A lone phenylalanine sits among leucines, tyrosines and charged side chains on one patch of our target, an HNH endonuclease from Enterobacterales. Facing this patch is a helical minibinder of 63 residues.

Target sequence, possibly one domain of the protein: MKANKGRDDLPISRIRELFSYDPNTGELVWKERSAETFKSKAGYVNFMREFCGKSAGAVSNRGYLRLKIQERSYLSHRVIWALFYGEWPSAEIDHINGVKTDNRILNLRNVPMLENERNKSRPENNTSGYIGVWYRKDKDLWQAAIRANGVRYHLGYHETPELAYAARLKKQKELGFHENHGR

Starting binder: MSKKEQLRLVVEAIQRLRAIELGLLPFKDSKERAQARKDAKKRLIELAKKFPKYAETLEAYLN

Computed backbone of the complex, before any changes:
Amino acid sequence: MKANKGRDDLPISRIRELFSYDPNTGELVWKERSAETFKSKAGYVNFMREFCGKSAGAVSNRGYLRLKIQERSYLSHRVIWALFYGEWPSAEIDHINGVKTDNRILNLRNVPMLENERNKSRPENNTSGYIGVWYRKDKDLWQAAIRANGVRYHLGYHETPELAYAARLKKQKELGFHENHGR
Amino acid sequence: MSKKEQLRLVVEAIQRLRAIELGLLPFKDSKERAQARKDAKKRLIELAKKFPKYAETLEAYLN
Repeated sequence: MKANKGRDDLPISRIRELFSYDPNTGELVWKERSAETFKSKAGYVNFMREFCGKSAGAVSNRGYLRLKIQERSYLSHRVIWALFYGEWPSAEIDHINGVKTDNRILNLRNVPMLENERNKSRPENNTSGYIGVWYRKDKDLWQAAIRANGVRYHLGYHETPELAYAARLKKQKELGFHENHGR
Repeated sequence: MSKKEQLRLVVEAIQRLRAIELGLLPFKDSKERAQARKDAKKRLIELAKKFPKYAETLEAYLN
């Protein structure tokens, strides 16, 4: 019940400081943290002994992996999505093969990270974003585009965001354009 | 090998390279990370030769 209150309230940069993640295995692991980020030496020593370098999360009564961050419960697959794509998922995440603990990024599916209101904005981005790529729910495909010299180039629909972003990278190179603000 | 399986291998290799570059994977030091990045790039090159349909896609991530 209370889990929903804390699911989407952490900055992406903070969760990237706390965890490492392997997209091919689905493993989420507690990162090493410097001693000065802890309120006490005892807390630091306990974290380094009991958590650092170890798999994060525990299986819940509903079969999903859950983890606690600062006394708040999170679904691991939602944290993983935010870690990898740089945005919290807009809807529930489905495990494609039906295995609720298999958190490989390929096994996770969601309503797209399209920012109805956000797409227009800033040059700053998080390091995992796919600029110019958004999911089309009506097609279950990823669309790519790039704008240059007042022209918008539509780069097609692709089965994965990686394919879509590759098309954008190729077009950007062809145009001699490297508008990768922050990338 | 099916087209679906080929796509999976391609995407997984790209995801691994990007995870290394985004700092999402744990490495002992910068030497180990640099070696892993080099190996991940070699994997993309290998797959580009093995699956020509995806060669342009894979090459986009090598630069």

Every structure and outcome here is computed, so effects on binding are a model's estimates and not measurements. Each variant is made from the current lead and compared with it.

## Variant 1: Early in helix 1

Problem: What does L7V/R8Y do to the starting binder?

Solution: It comes out behind in the prediction. Binder L7 rests on target E159 and L163, which the shorter valine only grazes, and binder Y54 also loses L163. Position 8 stays peripheral with either side chain. Thinner packing may explain the result, though the edits are not tested separately.

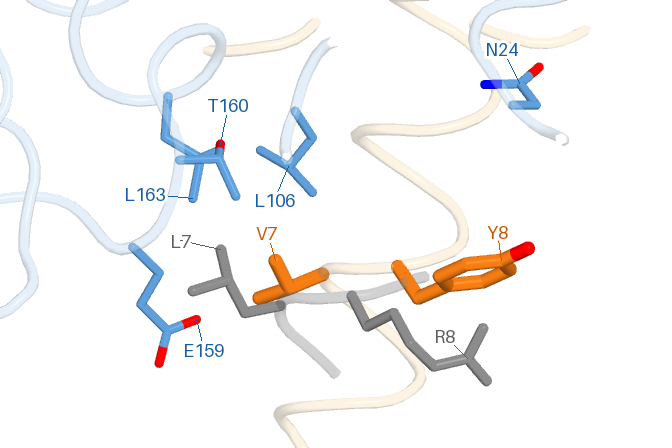
L7V/R8Y near target N24, L106, E159, T160 and L163, with old side chains gray, new ones orange and target residues blue. Here and below, any dashes link polar atoms that lie close in one sampled model; the text follows the consensus of the predictions, so the two can differ.

## Variant 2: A loop glycine

Problem: What happens with G23D, just after helix 1?

Solution: The prediction is essentially unchanged, and the starting design remains the lead. Aspartate, like glycine, only brushes target K31. Binder R18 gains packing on target F84, and binder L24 on target R16, without evident benefit.

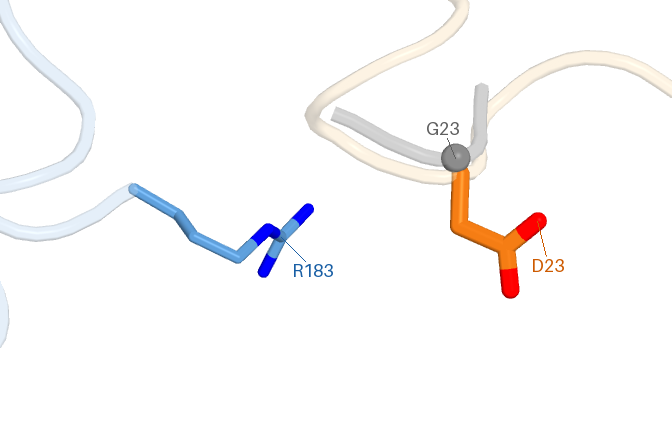
G23D, shown with target R183.

## Variant 3: Two helices

Problem: How does Q15H/T57V, in helices 1 and 3, fare?

Solution: It is favored by the calculation and becomes the current lead. Histidine keeps the glutamine's packing on target P23 and I105 and its hydrogen bond to E162, while also reaching F84 and L106. A ring that is both flat and polar plausibly suits this mixed surface. Valine covers target L163 and A166 as threonine does, but without a hydroxyl to bury. Binder R18 also leaves target Y130 for F84. Either edit could supply the gain.

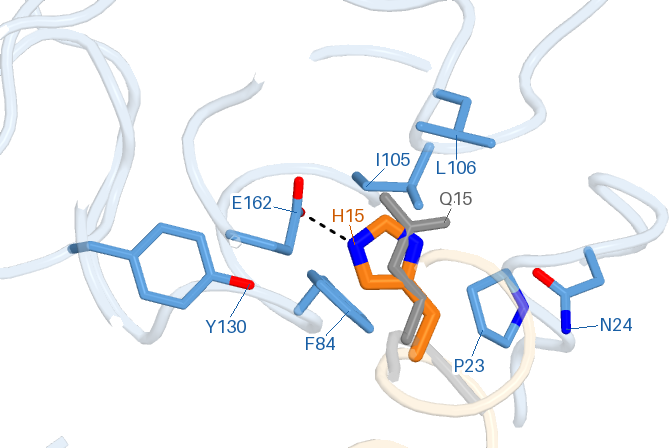
Q15H among target P23, F84, I105, L106 and E162.

## Variant 4: Charges on helices 1 and 3

Problem: What follows from E12R/Y61E?

Solution: This variant is expected to be a weaker binder. Position 12 keeps its hold on target N24 and adds a hydrogen bond to that residue's backbone. Binder Y61, however, lies across target E162, Y165, A166 and L169, whereas glutamate makes only a backbone hydrogen bond to K173, and the pose shifts. Losing the ring's broad cover is the likelier cost.

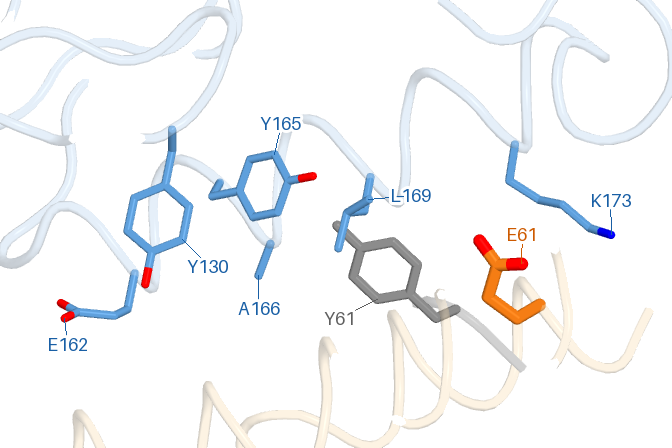
Y61E beside target E162, Y165, A166, L169 and K173.

## Variant 5: Arginine to lysine

Problem: How does R18K, in helix 1, compare?

Solution: It is strongly disfavored by the calculation. Binder R18 leans on target F84 and hydrogen-bonds to its backbone, but with lysine the model cannot place the binder reliably. Keeping the positive charge is evidently not enough, although there are no dependable new contacts to tell us why.

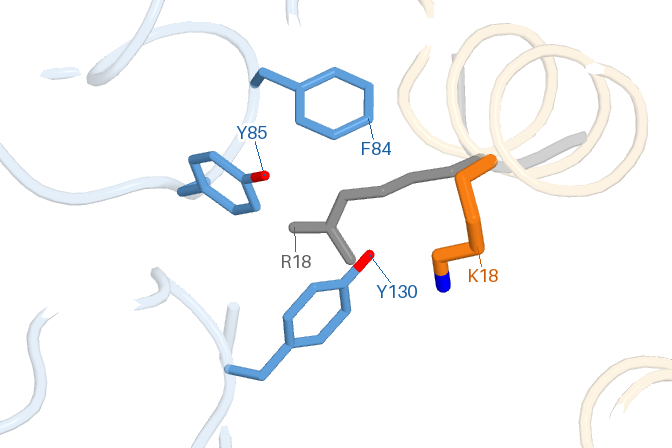
R18K laid onto the earlier pose, near target F84, Y85 and Y130.

## Variant 6: Along helix 1

Problem: What is the effect of H15I/L22D?

Solution: The pair is predicted to bind much worse. Isoleucine retains much of the histidine's packing but loses target F84 and cannot hydrogen-bond to E162. Aspartate puts a charge near F84, where binder L22 makes only light contact. Either could be costly, and binder L7 also loses target T160 and L163.

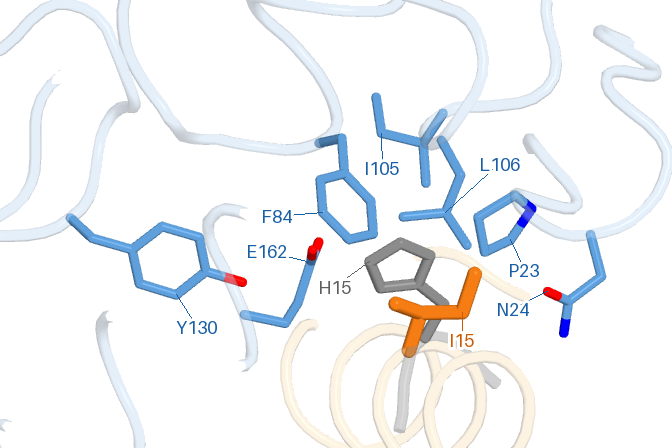
H15I among target P23, N24, F84, I105, L106 and E162.

## Variant 7: A turn apart

Problem: Where does R16H/A19V, in helix 1, leave the binder?

Solution: It comes out far behind in the prediction. Binder R16 only skims target N24, while binder A19 sits against P23. In the shifted pose, histidine finds target L106, but valine has no steady partner. Binder E12 loses N24, and binder H15 loses P23. Perhaps valine is too bulky beside the proline, but the paired edits leave that open.

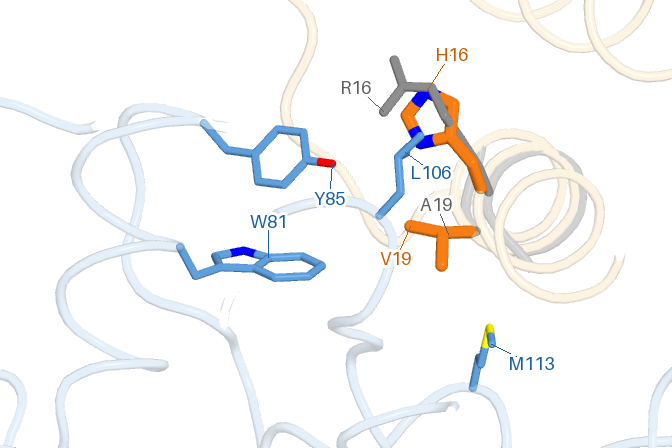
R16H/A19V with the old binder laid onto the new pose, near target W81, Y85, L106 and M113.

## Variant 8: Glutamate to aspartate

Problem: What does E12D do in helix 1?

Solution: The calculation disfavors it. Both residues pack against target N24 and make a backbone hydrogen bond to it, so the contacts do not explain the drop. Aspartate's lower helix propensity is one possibility.

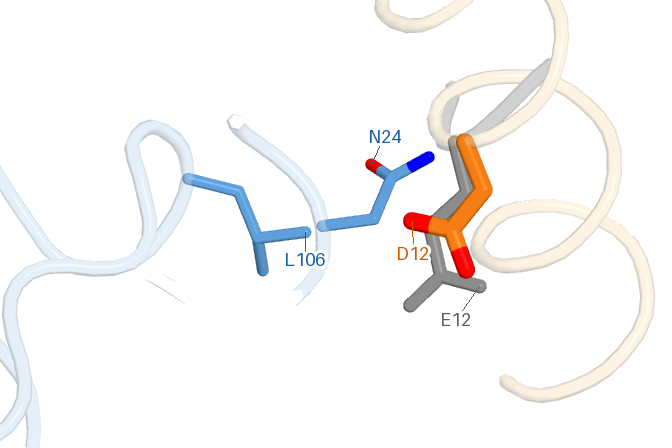
E12D beside target N24 and L106.

## Variant 9: Arginine to leucine

Problem: How does R18L fare in helix 1?

Solution: It is expected to be a stronger binder and becomes the current lead. Leucine gives up the hydrogen bond to the backbone of target F84, but still packs on that residue and adds H178. A compact nonpolar side chain seems to suit the phenylalanine. The pose also moves, bringing binder K3 onto target T160 and E162, and binder L7 onto Y130.

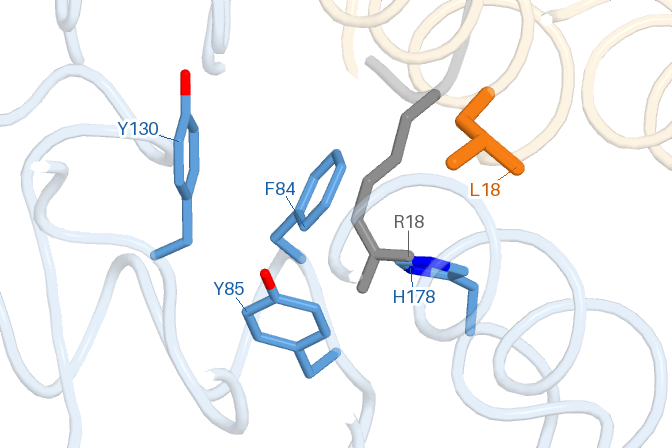
R18L near target F84, Y85, Y130 and H178.

## Variant 10: Arginine to tyrosine

Problem: What happens with R16Y in the binder's first helix?

Solution: Predicted binding is much worse, and no trustworthy pose emerges. Binder R16 hardly meets target N24, so its contacts offer no explanation. Both variants that replace it with a ring fare badly, which suggests a role the interface alone does not reveal.

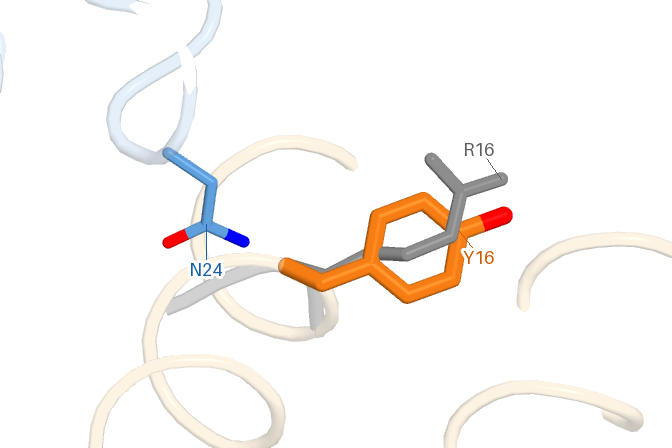
R16Y laid onto the earlier pose, beside target N24.

## Variant 11: Leucine to tryptophan

Problem: What does L18W bring to helix 1?

Solution: It falls far behind in the prediction. Tryptophan still meets target F84 and exchanges H178 for F177. Elsewhere, binder G23 loses a backbone hydrogen bond to target K31, and binder R8 approaches the like-charged target R104. The large ring may disturb how the helix sits.

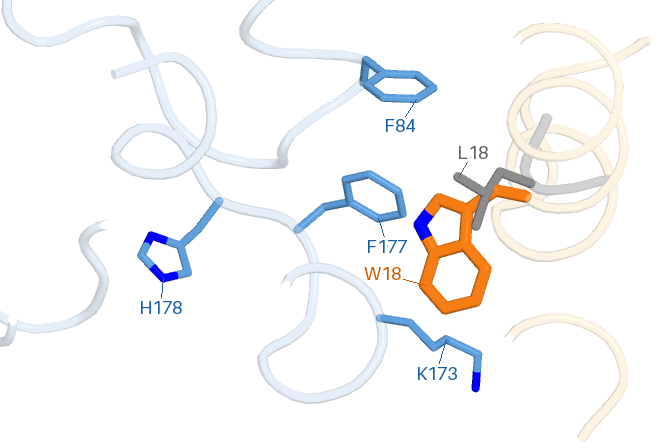
L18W near target F84, K173, F177 and H178.

## Variant 12: Near the N-terminus

Problem: How does K3R compare with the current lead?

Solution: The calculation rates them about equally, and K3 stays. Arginine keeps the packing on target T160 and E162 and adds a salt bridge to E162. Such a bridge near a helix end may gain little over contact with water.

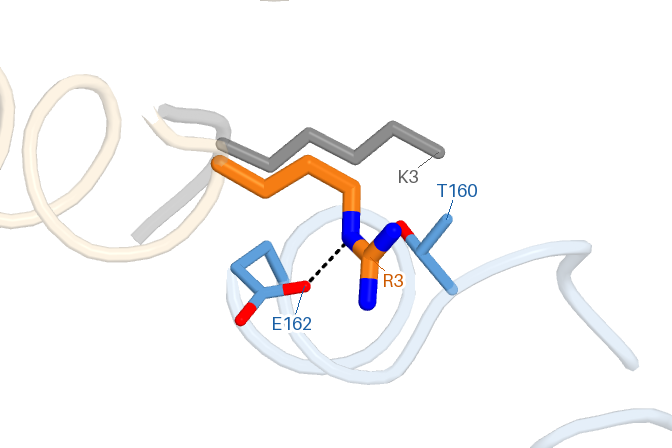
K3R beside target T160 and E162.

## Variant 13: Glutamate to tyrosine

Problem: What is the effect of E56Y in helix 3?

Solution: This variant is expected to be a much weaker binder. Binder E56 forms a salt bridge with target K170, whereas tyrosine only grazes L163 and A166. The pose shifts, and binder K3 and L7 lose the contacts gained with R18L. The ring apparently offers too little packing to replace the charge pair.

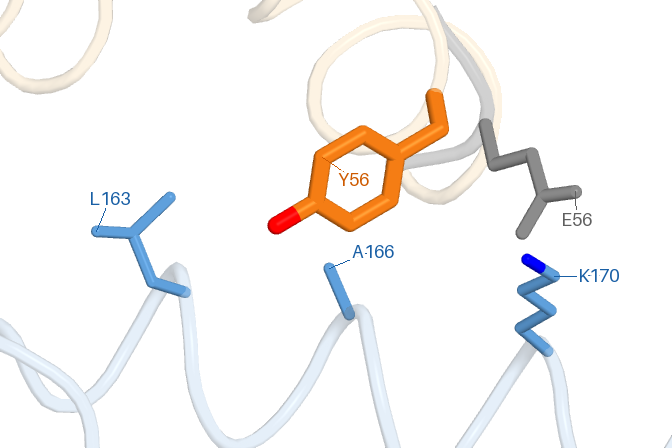
E56Y near target L163, A166 and K170.

## Variant 14: Valine to leucine

Problem: What follows from V11L in helix 1?

Solution: It is strongly favored by the calculation and becomes the current lead. Valine touches target L106 and Y165, and leucine extends that packing to Y130. Its longer reach probably fills this hydrophobic patch better. As the binder resettles, its L18 gains target L169, its E21 gains K173 and its L24 gains target R16, while its K3 loses T160 and E162.

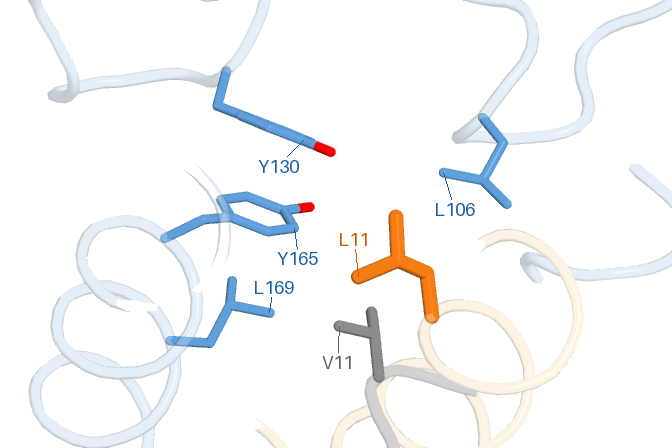
V11L among target L106, Y130, Y165 and L169.

## Variant 15: Alanine to methionine

Problem: How does A60M fare in helix 3?

Solution: It is predicted to bind worse. Alanine sits lightly by target L163, A166 and K170, while methionine packs on K170 and makes a backbone hydrogen bond to it. Binder L22 and Y61 gain contacts too, so the contacts alone do not account for the loss.

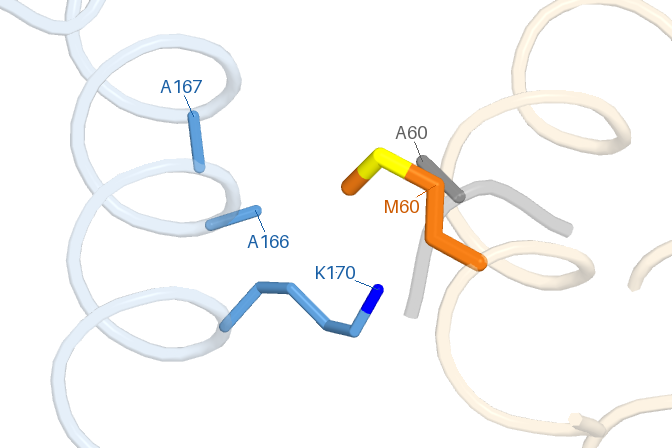
A60M with the old binder laid onto the new pose, near target A166, A167 and K170.

## Variant 16: Leucine to methionine

Problem: What does L18M do in helix 1?

Solution: The calculation disfavors it. Methionine keeps target F84 and L169 but loses K173. The pose shifts, and binder E21 loses K173 as well. Leucine's compact, branched shape may fit here better than a flexible chain.

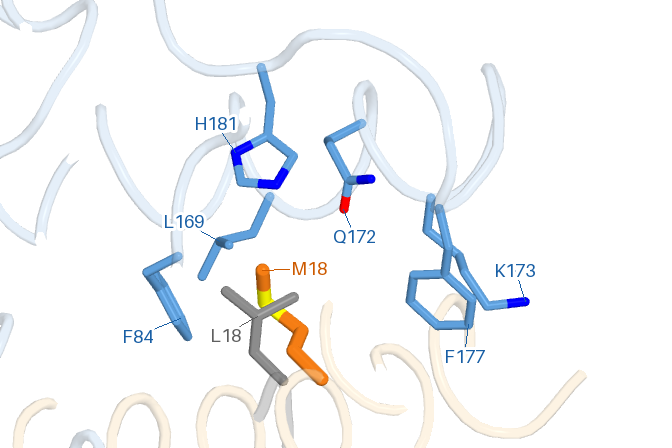
L18M near target F84, L169, Q172 and K173.

## What the target wants

The best design is variant 14, which carries V11L/Q15H/R18L/T57V. It comes out far ahead of the start in the prediction, with a confidently modelled interface.

Final binder: MSKKEQLRLVLEAIHRLLAIELGLLPFKDSKERAQARKDAKKRLIELAKKFPKYAEVLEAYLN

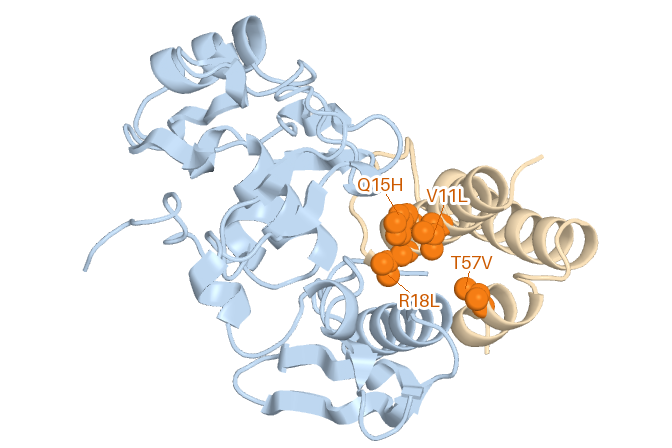
The final complex, with the target pale blue, the binder pale orange and the side chains changed from the start as orange spheres.

The predictions favor moderately sized hydrophobic side chains along helix 1: leucine at binder position 11 for target L106, Y130 and Y165, and leucine at 18 for F84, L169 and K173. Between them, binder H15 packs on target P23, F84, I105 and L106, and now hydrogen-bonds to Y165. Its advantage is seen only together with V57, which rests on target E162 and L163.

Around this core, the predicted interface uses binder E12 at target N24, a small A19 against P23, and E21 in a salt bridge with K173. Binder L24 pairs backbones with target Y21, and the ring of binder Y61 covers target L169, K170 and K173.

The predictions argue against lysine, tryptophan or methionine at binder position 18, aspartate at 12, tyrosine at 16 or 56, and methionine at 60. Shortening L7, replacing H15 and charging position 61 are also suspect, though each is tested only in a pair. Overall, they favor a close hydrophobic fit over added bulk.